Biochemist: The target is the bacterial molybdopterin synthase sulfur carrier subunit: MKIKVKLYTTLEKYAKGKVLENNTIILHKDTTLQGLSHYLNIPNDNGIVFLVNDSLKDKEFGLHEGDEVKIFSFIAGG

The starting design is this minibinder: NGVERSIEQIFLLAKAIAQEFKISAEETKNPELKRQFEEYGKEYEEIVKEAKKKVSYDEESRKALMKIAQKMIKRLDDLEELVKKQ

A model of the two together, with the target as the first chain:
């Protein structure tokens, strides 16, 4: 399953070595947003907000082929 | 209820977006782009502050707040692209 992921300034460091050149990640079918955050080694998912295709989603949301995910931290210093 | 929780999450998203504008402003060397990051971030903080005072926890408010957040994300992305061209 291919998805696009953008991590904003406070989270960009977690993309290093995990996101392909075109902002693509290859994930197991049935991966959730929580599973994605674990794959990226983001340490505290209580301080983040997910957008999937421009809509807010909870961490239990199951991803699909071609989804575009944006991840923000609302906790400074992350 | 789910609409109320969504609106609260949009306010957390707004906090994160405003923070991204501030961080990008601090990291940007071009004075005009730095100024634009700062001004858009401040603009959004004021919009959110006023919205919190008057928000009705209904679907129409959720849609309006989310549309504003999406507009600000596009402004952020467009400015970041201009920085890459510098």
């Amino acid at each position: 399953m291919k998805i696009k992921v953008k991590l904003y300034t406070t989270l960009e460091k977690y993309a290093k070595g995990k996101v392909l050149e075109n902002n693509t990640i290859i994930l197991h079918k049935d991966t959730t947003l929580q599973g994605l955050s674990h794959y990226l080694n983001i340490p505290n998912d209580n301080g983040i907000v997910f957008l999937v295709n421009d809509s807010l989603k909870d961490k239990e949301f199951g991803l699909h082929e071609g989804d575009e995910v944006k991840i923000f931290s609302f906790i400074a210093g992350g | 209820n789910g609409v109320e929780r969504s609106i609260e999450q949009i306010f957390l998203l707004a906090k994160a977006i405003a923070q991204e504008f501030k961080i990008s402003a601090e990291e940007t060397k071009n004075p005009e782009l730095k100024r634009q990051f700062e001004e858009y971030g401040k603009e959004y903080e004021e919009i959110v502050k006023e919205a919190k005072k008057k928000v009705s926890y209904d679907e129409e408010s959720r849609k309006a707040l989310m549309k504003i957040a999406q507009k600000m994300i596009k402004r952020l992305d467009d400015l970041e692209e201009l920085v890459k061209k510098q």

How does it sit?

Structural biologist: All the structures, and every gain, loss or tie, are computed rather than measured. Binder helices 1 and 3 lie across the target's strands and neighbouring loops. Binder L12, L13, A16, I17 and I73 cover a hydrophobic patch formed by target V49, L51, F72 and F74, while I10 and M66 meet target L56. Around the edge, binder E20 hydrogen-bonds to target T9 and T10, and binder R5, D77 and E80 form salt bridges with target D58, K70 and K6, respectively.

Biochemist: Each round alters the binder and is compared with the parent sequence, the best so far. Is L12P tolerated without loss of affinity?

Structural biologist: No, predicted affinity falls sharply. The leucine rests against target F74, but with proline the complex can't be modelled reliably. Proline lacks the amide hydrogen a helix needs, so it probably disrupts helix 1.

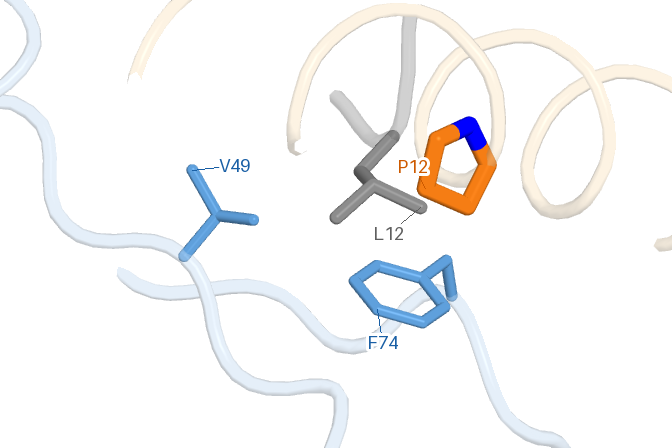
Binder replacement L12P near target V49 and F74, with the old side chain gray, the new one orange and target residues blue. Dashes in these pictures mark polar contacts in a single prediction; a bond that most other predictions lack is treated as absent in the text.

Biochemist: If I10F were made, would you call the result a stronger or weaker binder?

Structural biologist: Neither; it is predicted to be comparable. Isoleucine leans on target L56, whereas the larger ring only grazes it, so the extra hydrophobic surface seems to go unused.

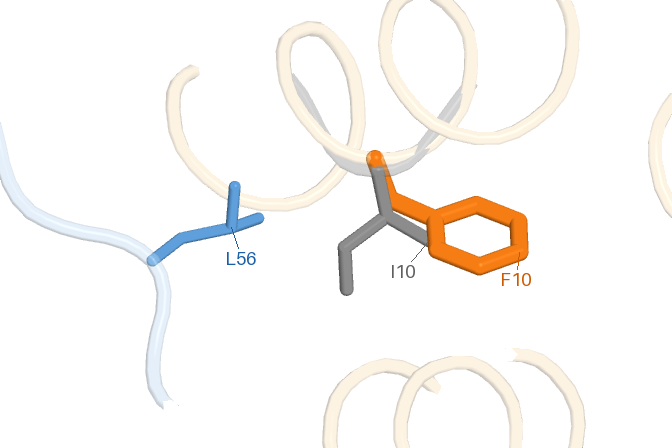
I10F beside target L56.

Biochemist: I'm tempted to drop E20L from the panel. Would that mean missing a better binder?

Structural biologist: No, drop it; predicted binding declines. Leucine keeps contact with target Y8 and T9 and reaches F72, but cannot make the glutamate's hydrogen bonds to T9 and T10. Binder A16 also loses target F72, and I10 and M66 lose target L56. This threonine loop may be a poor home for a bulky hydrophobic group.

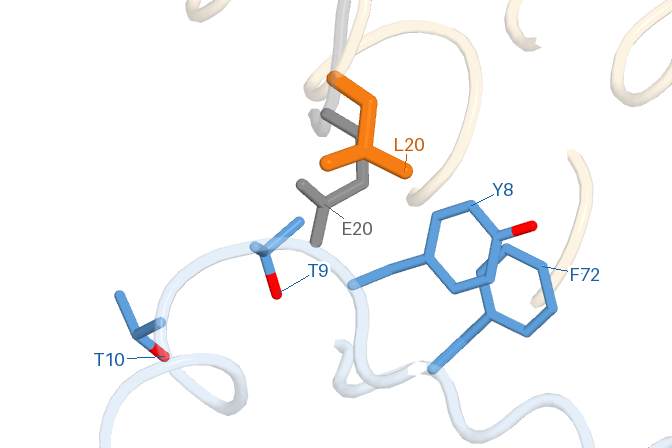
E20L with target Y8, T9, T10 and F72.

Biochemist: Is E80D tolerated?

Structural biologist: Yes, with predicted affinity about unchanged. The shorter aspartate in helix 3 still forms the salt bridge with target K6, so either length appears to serve. The parent sequence stays.

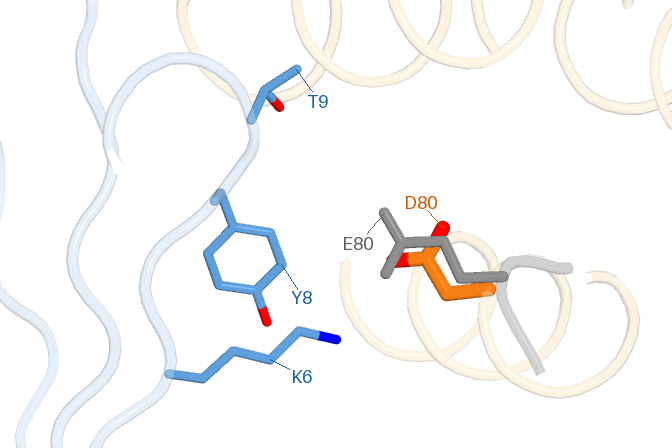
E80D near target K6, Y8 and T9.

Biochemist: Would Q70R+I73V make a stronger or weaker binder?

Structural biologist: Neither, in the model. Arginine keeps the glutamine's hydrogen bond to the backbone of target D54, lies against that residue and adds a bond to S55. Valine retains the isoleucine's contact with target F72 and also meets target K70. The additions bring no clear benefit.

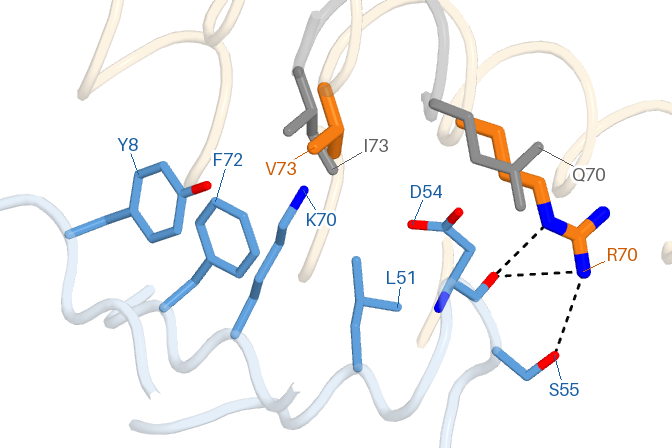
Q70R+I73V with target D54, S55, K70 and F72.

Biochemist: Would dropping E20D+R62V mean missing a better binder?

Structural biologist: Yes, keep it; it is predicted to bind better and becomes the parent sequence. Aspartate stays against target T9, though it gives up the glutamate's Y8 contact and loop hydrogen bonds. Position 62, in helix 3, has no persistent target contact with either side chain. Meanwhile, binder Q9 gains target L56 and binder K15 gains target F74. Helix 1 may settle more comfortably, but I can't divide the credit between the replacements.

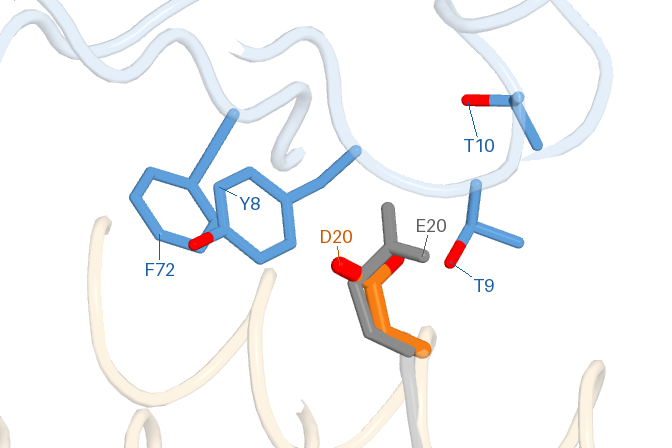
E20D with target Y8, T9, T10 and F72.

Biochemist: Is L76S+D77E tolerated without loss of affinity?

Structural biologist: No, the predicted loss is large. Leucine lies against target Y8, and serine loses that contact. In this parent sequence D77 touches Y8, hydrogen-bonds to it and pairs with target K6; glutamate keeps the hydrogen bond but pairs with target K70 instead. Binder K15 also leaves target F74. Uncovering the tyrosine could be costly, though either replacement may be responsible.

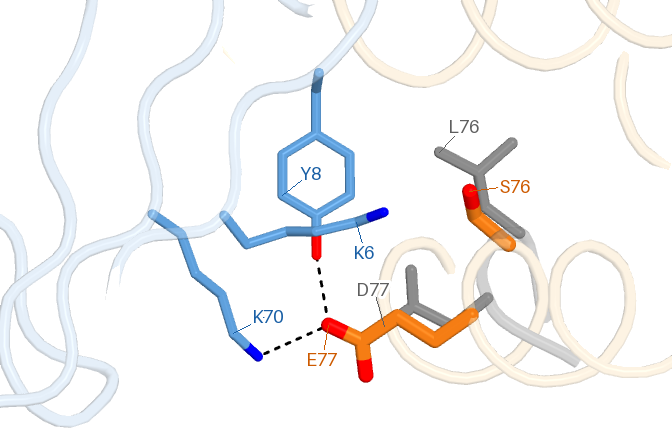
L76S+D77E with target K6, Y8 and K70.

Biochemist: With M66K+D77E, would you expect stronger or weaker binding?

Structural biologist: Much weaker, by prediction. Lysine loses the methionine's contact with target L56, and binder Q9 and I10 lose L56 too. E77 again switches from target K6 to K70, and a new hydrogen bond from binder Q19 to the backbone of target A76 doesn't compensate. A charge probably suits L56 poorly, but D77E is common to this round and the previous one, so it is also suspect.

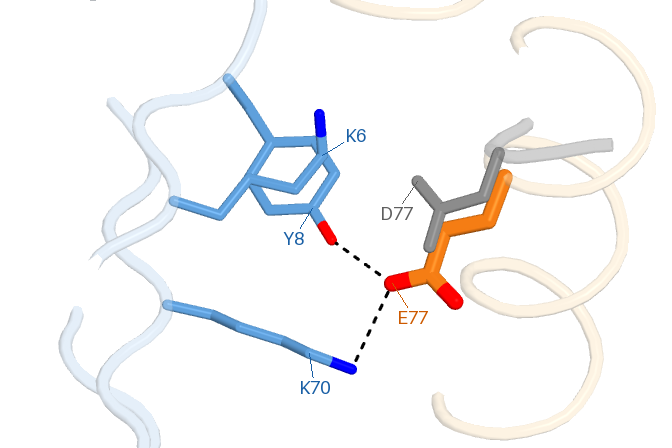
D77E with target K6, Y8 and K70.

Biochemist: I'm tempted to leave out S6W+I17Y. Would I miss a better binder?

Structural biologist: No, predicted binding is far poorer. Binder S6 only brushes target L56, and I17 sits against target F72. With both enlarged to aromatics, no dependable binding arrangement emerges. Crowding is plausible, but I can't say at which site.

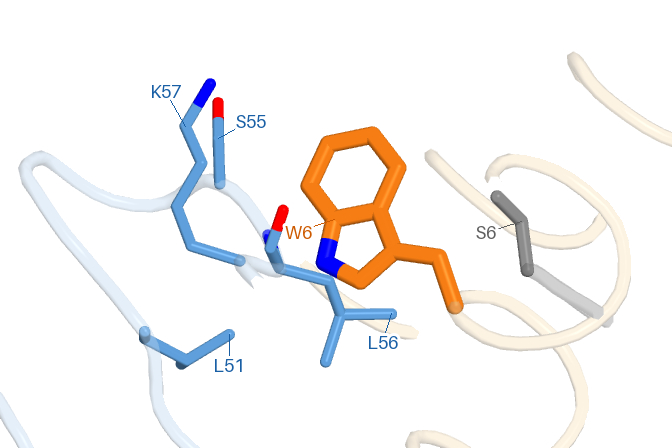
S6W, with the variant laid onto the parent sequence's pose, near target L51, S55, L56 and K57.

Biochemist: Is L12F tolerated?

Structural biologist: No, some predicted affinity is lost. Phenylalanine keeps the leucine's contact with target F74 and extends to G47 and V49, while binder Q19 also meets F74. The added contacts don't explain the decline, though the rigid ring might fit awkwardly.

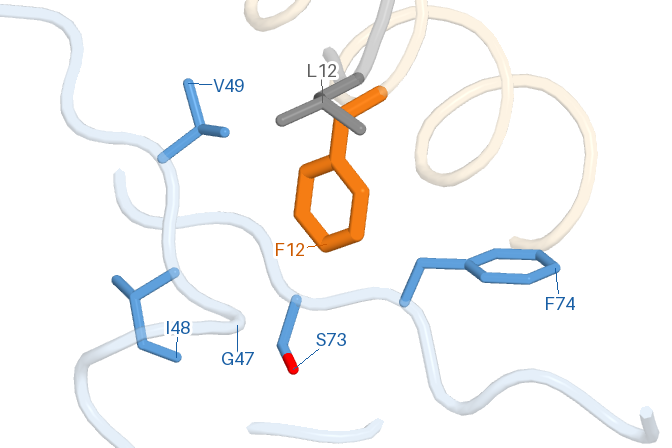
L12F with target G47, V49 and F74.

Biochemist: What about Q70R alone: stronger or weaker?

Structural biologist: Neither; the prediction is much as before. Both side chains lie against target D54 and hydrogen-bond to its backbone. No salt bridge appears, which may be why the positive charge adds nothing.

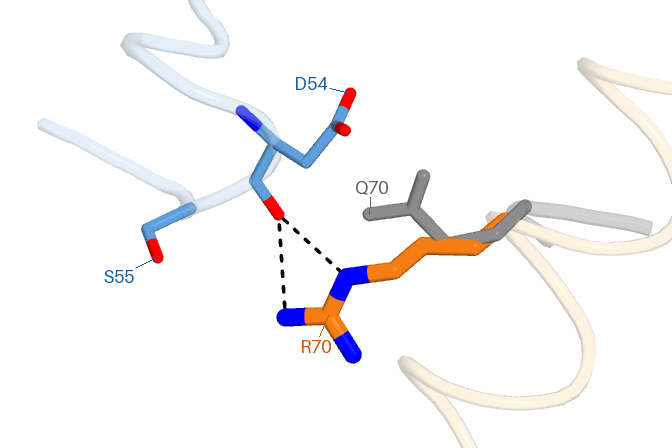
Q70R beside target D54 and S55.

Biochemist: If I drop D20S, do I miss a better binder?

Structural biologist: No, it is expected to bind about the same. Aspartate rests against target T9, while serine only skims Y8, T9 and F72, and binder Q9 loses target L56. The negative charge seems dispensable here; a short, polar side chain may be enough.

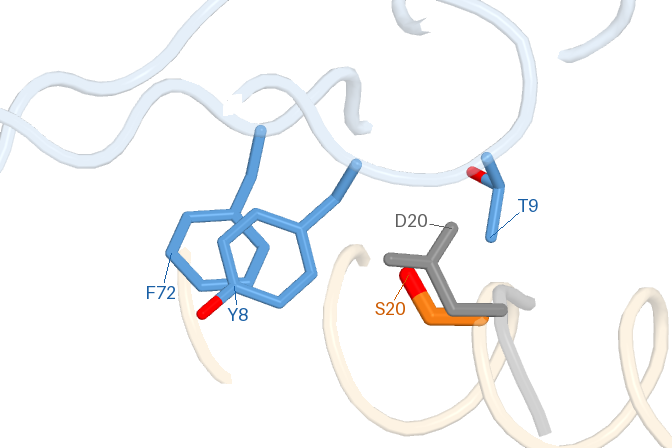
D20S with target Y8, T9 and F72.

Biochemist: Is A16K+I17W tolerated without loss of affinity?

Structural biologist: No, predicted affinity drops steeply. Alanine nestles against target F72 and F74, with the isoleucine beside it on F72, and the variant has no trustworthy placement on the target. A long charged chain and a bulky ring probably overfill this close-fitting region, though their effects aren't separated.

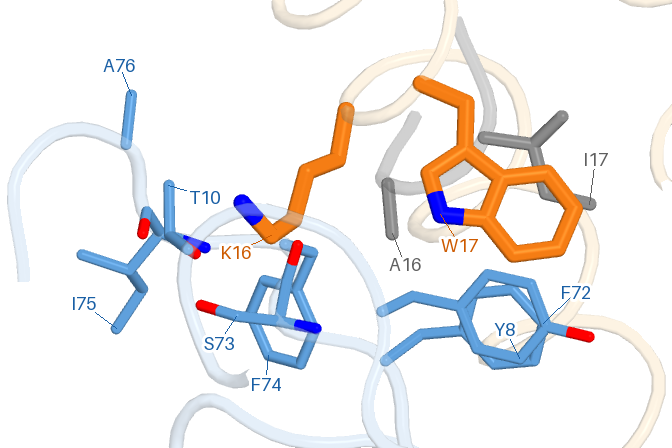
A16K+I17W, laid onto the parent sequence's pose, near target Y8, F72 and F74.

Biochemist: Would I10A give a stronger or weaker binder?

Structural biologist: Stronger, the model says, so it joins E20D and R62V in the parent sequence. Alanine makes only glancing contact with target L56, where isoleucine rests against it, so the contacts don't explain the gain. Alanine favors helices more than isoleucine does, which may help. With phenylalanine neutral, this position doesn't seem to reward bulk.

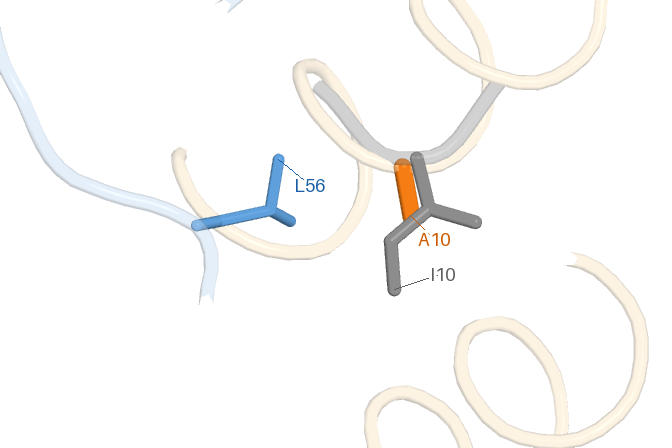
I10A beside target L56.

Biochemist: Can I drop S6D+A10K without missing a better binder?

Structural biologist: You can; predicted binding declines sharply. Both positions only graze target L56, before and after. However, binder M66 loses L56, and binder Q19 loses the hydrogen bond it makes to the backbone of target F74 in this parent sequence. Charges beside the leucine may unsettle the fit, but neither replacement is tested alone.

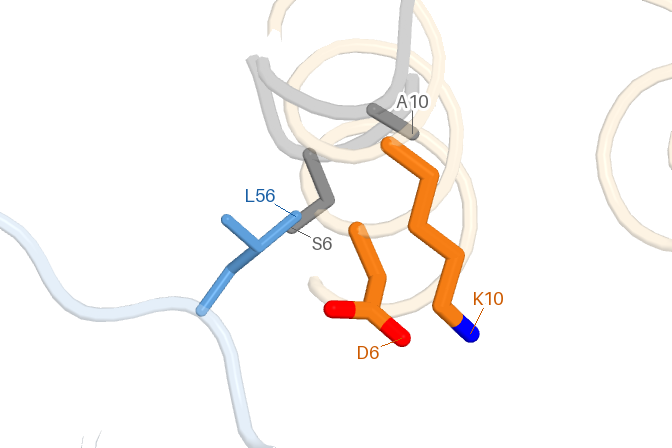
S6D+A10K beside target L56.

Biochemist: Is L12N+Q70R tolerated?

Structural biologist: Yes, predicted affinity is essentially unchanged. Asparagine still lies against target F74, and arginine preserves the glutamine's contacts with target D54. Since Q70R alone is neutral in the preceding parent sequence, position 12 apparently needn't be hydrophobic. Asparagine branches at the same carbon as leucine, so shape may matter more.

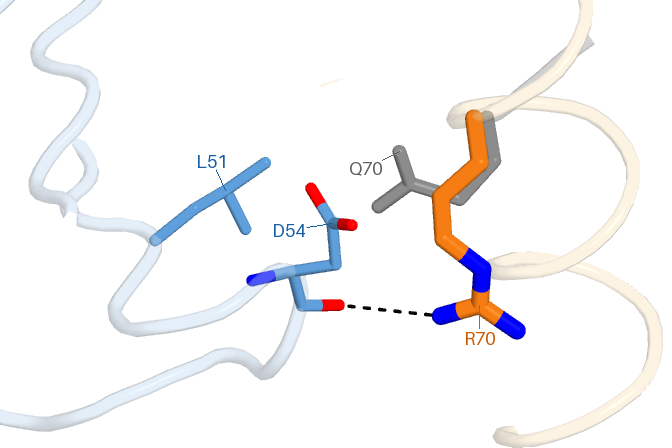
Q70R near target L51 and D54.

Biochemist: If L12I+D20E were made, would binding be stronger or weaker?

Structural biologist: Far weaker, according to the prediction. Isoleucine trades target F74 for G47 and V49. Glutamate keeps the aspartate's contact and hydrogen bond with target T9, and adds Y8 and bonds to the T9 and T10 backbone. But binder Q19 shifts its backbone bond from target F74 to S73, and D77 loses its salt bridge to target K6. Either replacement could be displacing the binder, and the extra hydrogen bonds don't make up for the cost.

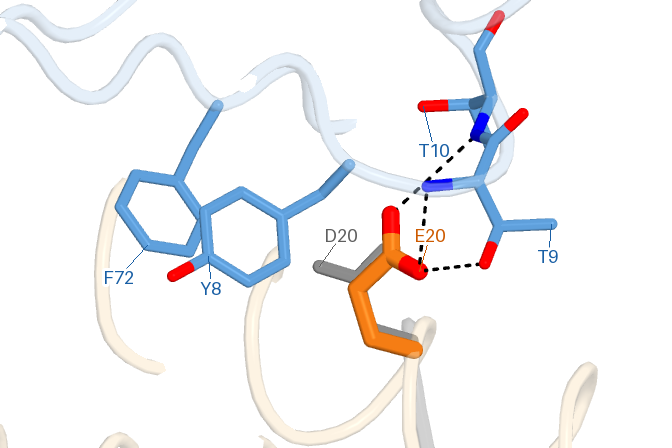
D20E with target Y8, T9, T10 and F72.

Biochemist: I'm tempted to drop Q19R+S61D. Would that mean missing a better binder?

Structural biologist: No, predicted binding is about the same. Arginine exchanges the glutamine's bond to the backbone of target F74 for bonds to T10 and the backbone of S73 and I75. Position 61, in helix 3, makes no lasting target contact as serine or aspartate.

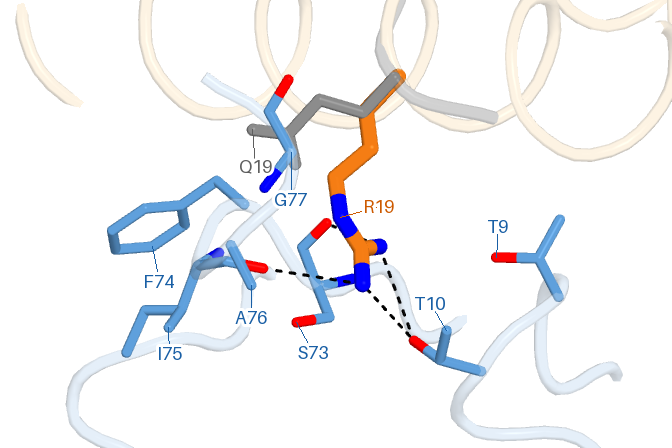
Q19R with target T10, S73, F74 and I75.

Biochemist: Is Q19R tolerated by itself?

Structural biologist: Yes, with no clear change in predicted affinity. Arginine again swaps target F74 for the backbone of S73 and I75, and also leans on I75, while binder L13 gains target L56. This stretch of target backbone seems to accept either long hydrogen-bond donor. The parent sequence stays.

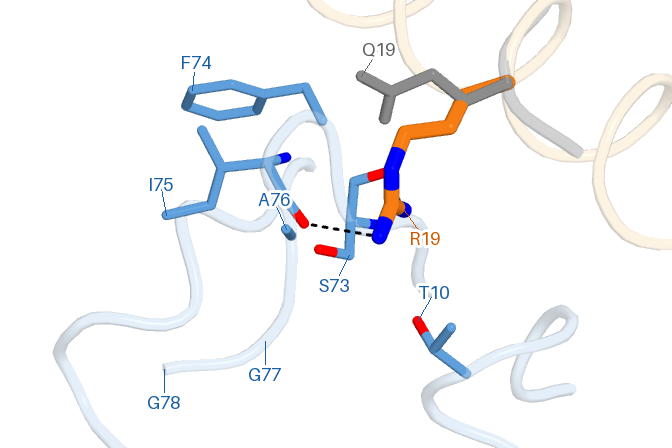
Q19R with target S73, F74 and I75.

Biochemist: Which design comes out best overall?

Structural biologist: The one carrying I10A+E20D+R62V, predicted to bind better than the start and with a confidently modelled interface: NGVERSIEQAFLLAKAIAQDFKISAEETKNPELKRQFEEYGKEYEEIVKEAKKKVSYDEESVKALMKIAQKMIKRLDDLEELVKKQ

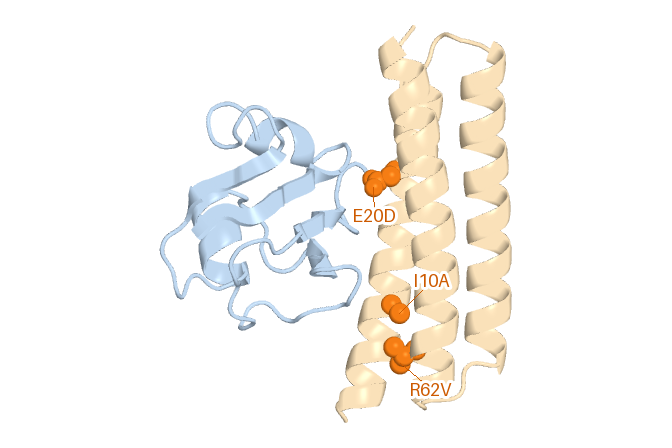
The final complex, with the target pale blue, the binder pale orange and side chains that differ from the start as orange spheres.

Biochemist: So what does this target want from a binder?

Structural biologist: The predictions favor a close hydrophobic fit at the centre. Binder L13 covers target V49, L51 and F72, the small A16 sits against F72 and F74, and I17 and I73 add to the cover on F72. Binder M66 meets target L56, and L76 meets target Y8. Position 12, against target F74, takes leucine or asparagine, and alanine does best of the residues tried at 10.

At the rim, they favor a short polar residue at 20, beside target T9, and glutamine or arginine at 19 and 70 to bond with target backbone. Binder R5 pairs with target D58, D77 bonds to target Y8 and K6, and either acid at 80 reaches K6.

They argue against proline or phenylalanine at 12 and leucine at 20. On the evidence of paired replacements only, I would also avoid bulk at 16 and 17, new charges around target L56, serine at 76 and glutamate at 77. Extra contacts alone are a poor guide to predicted affinity here; preserving the fit over the target's aromatic residues appears to count for more.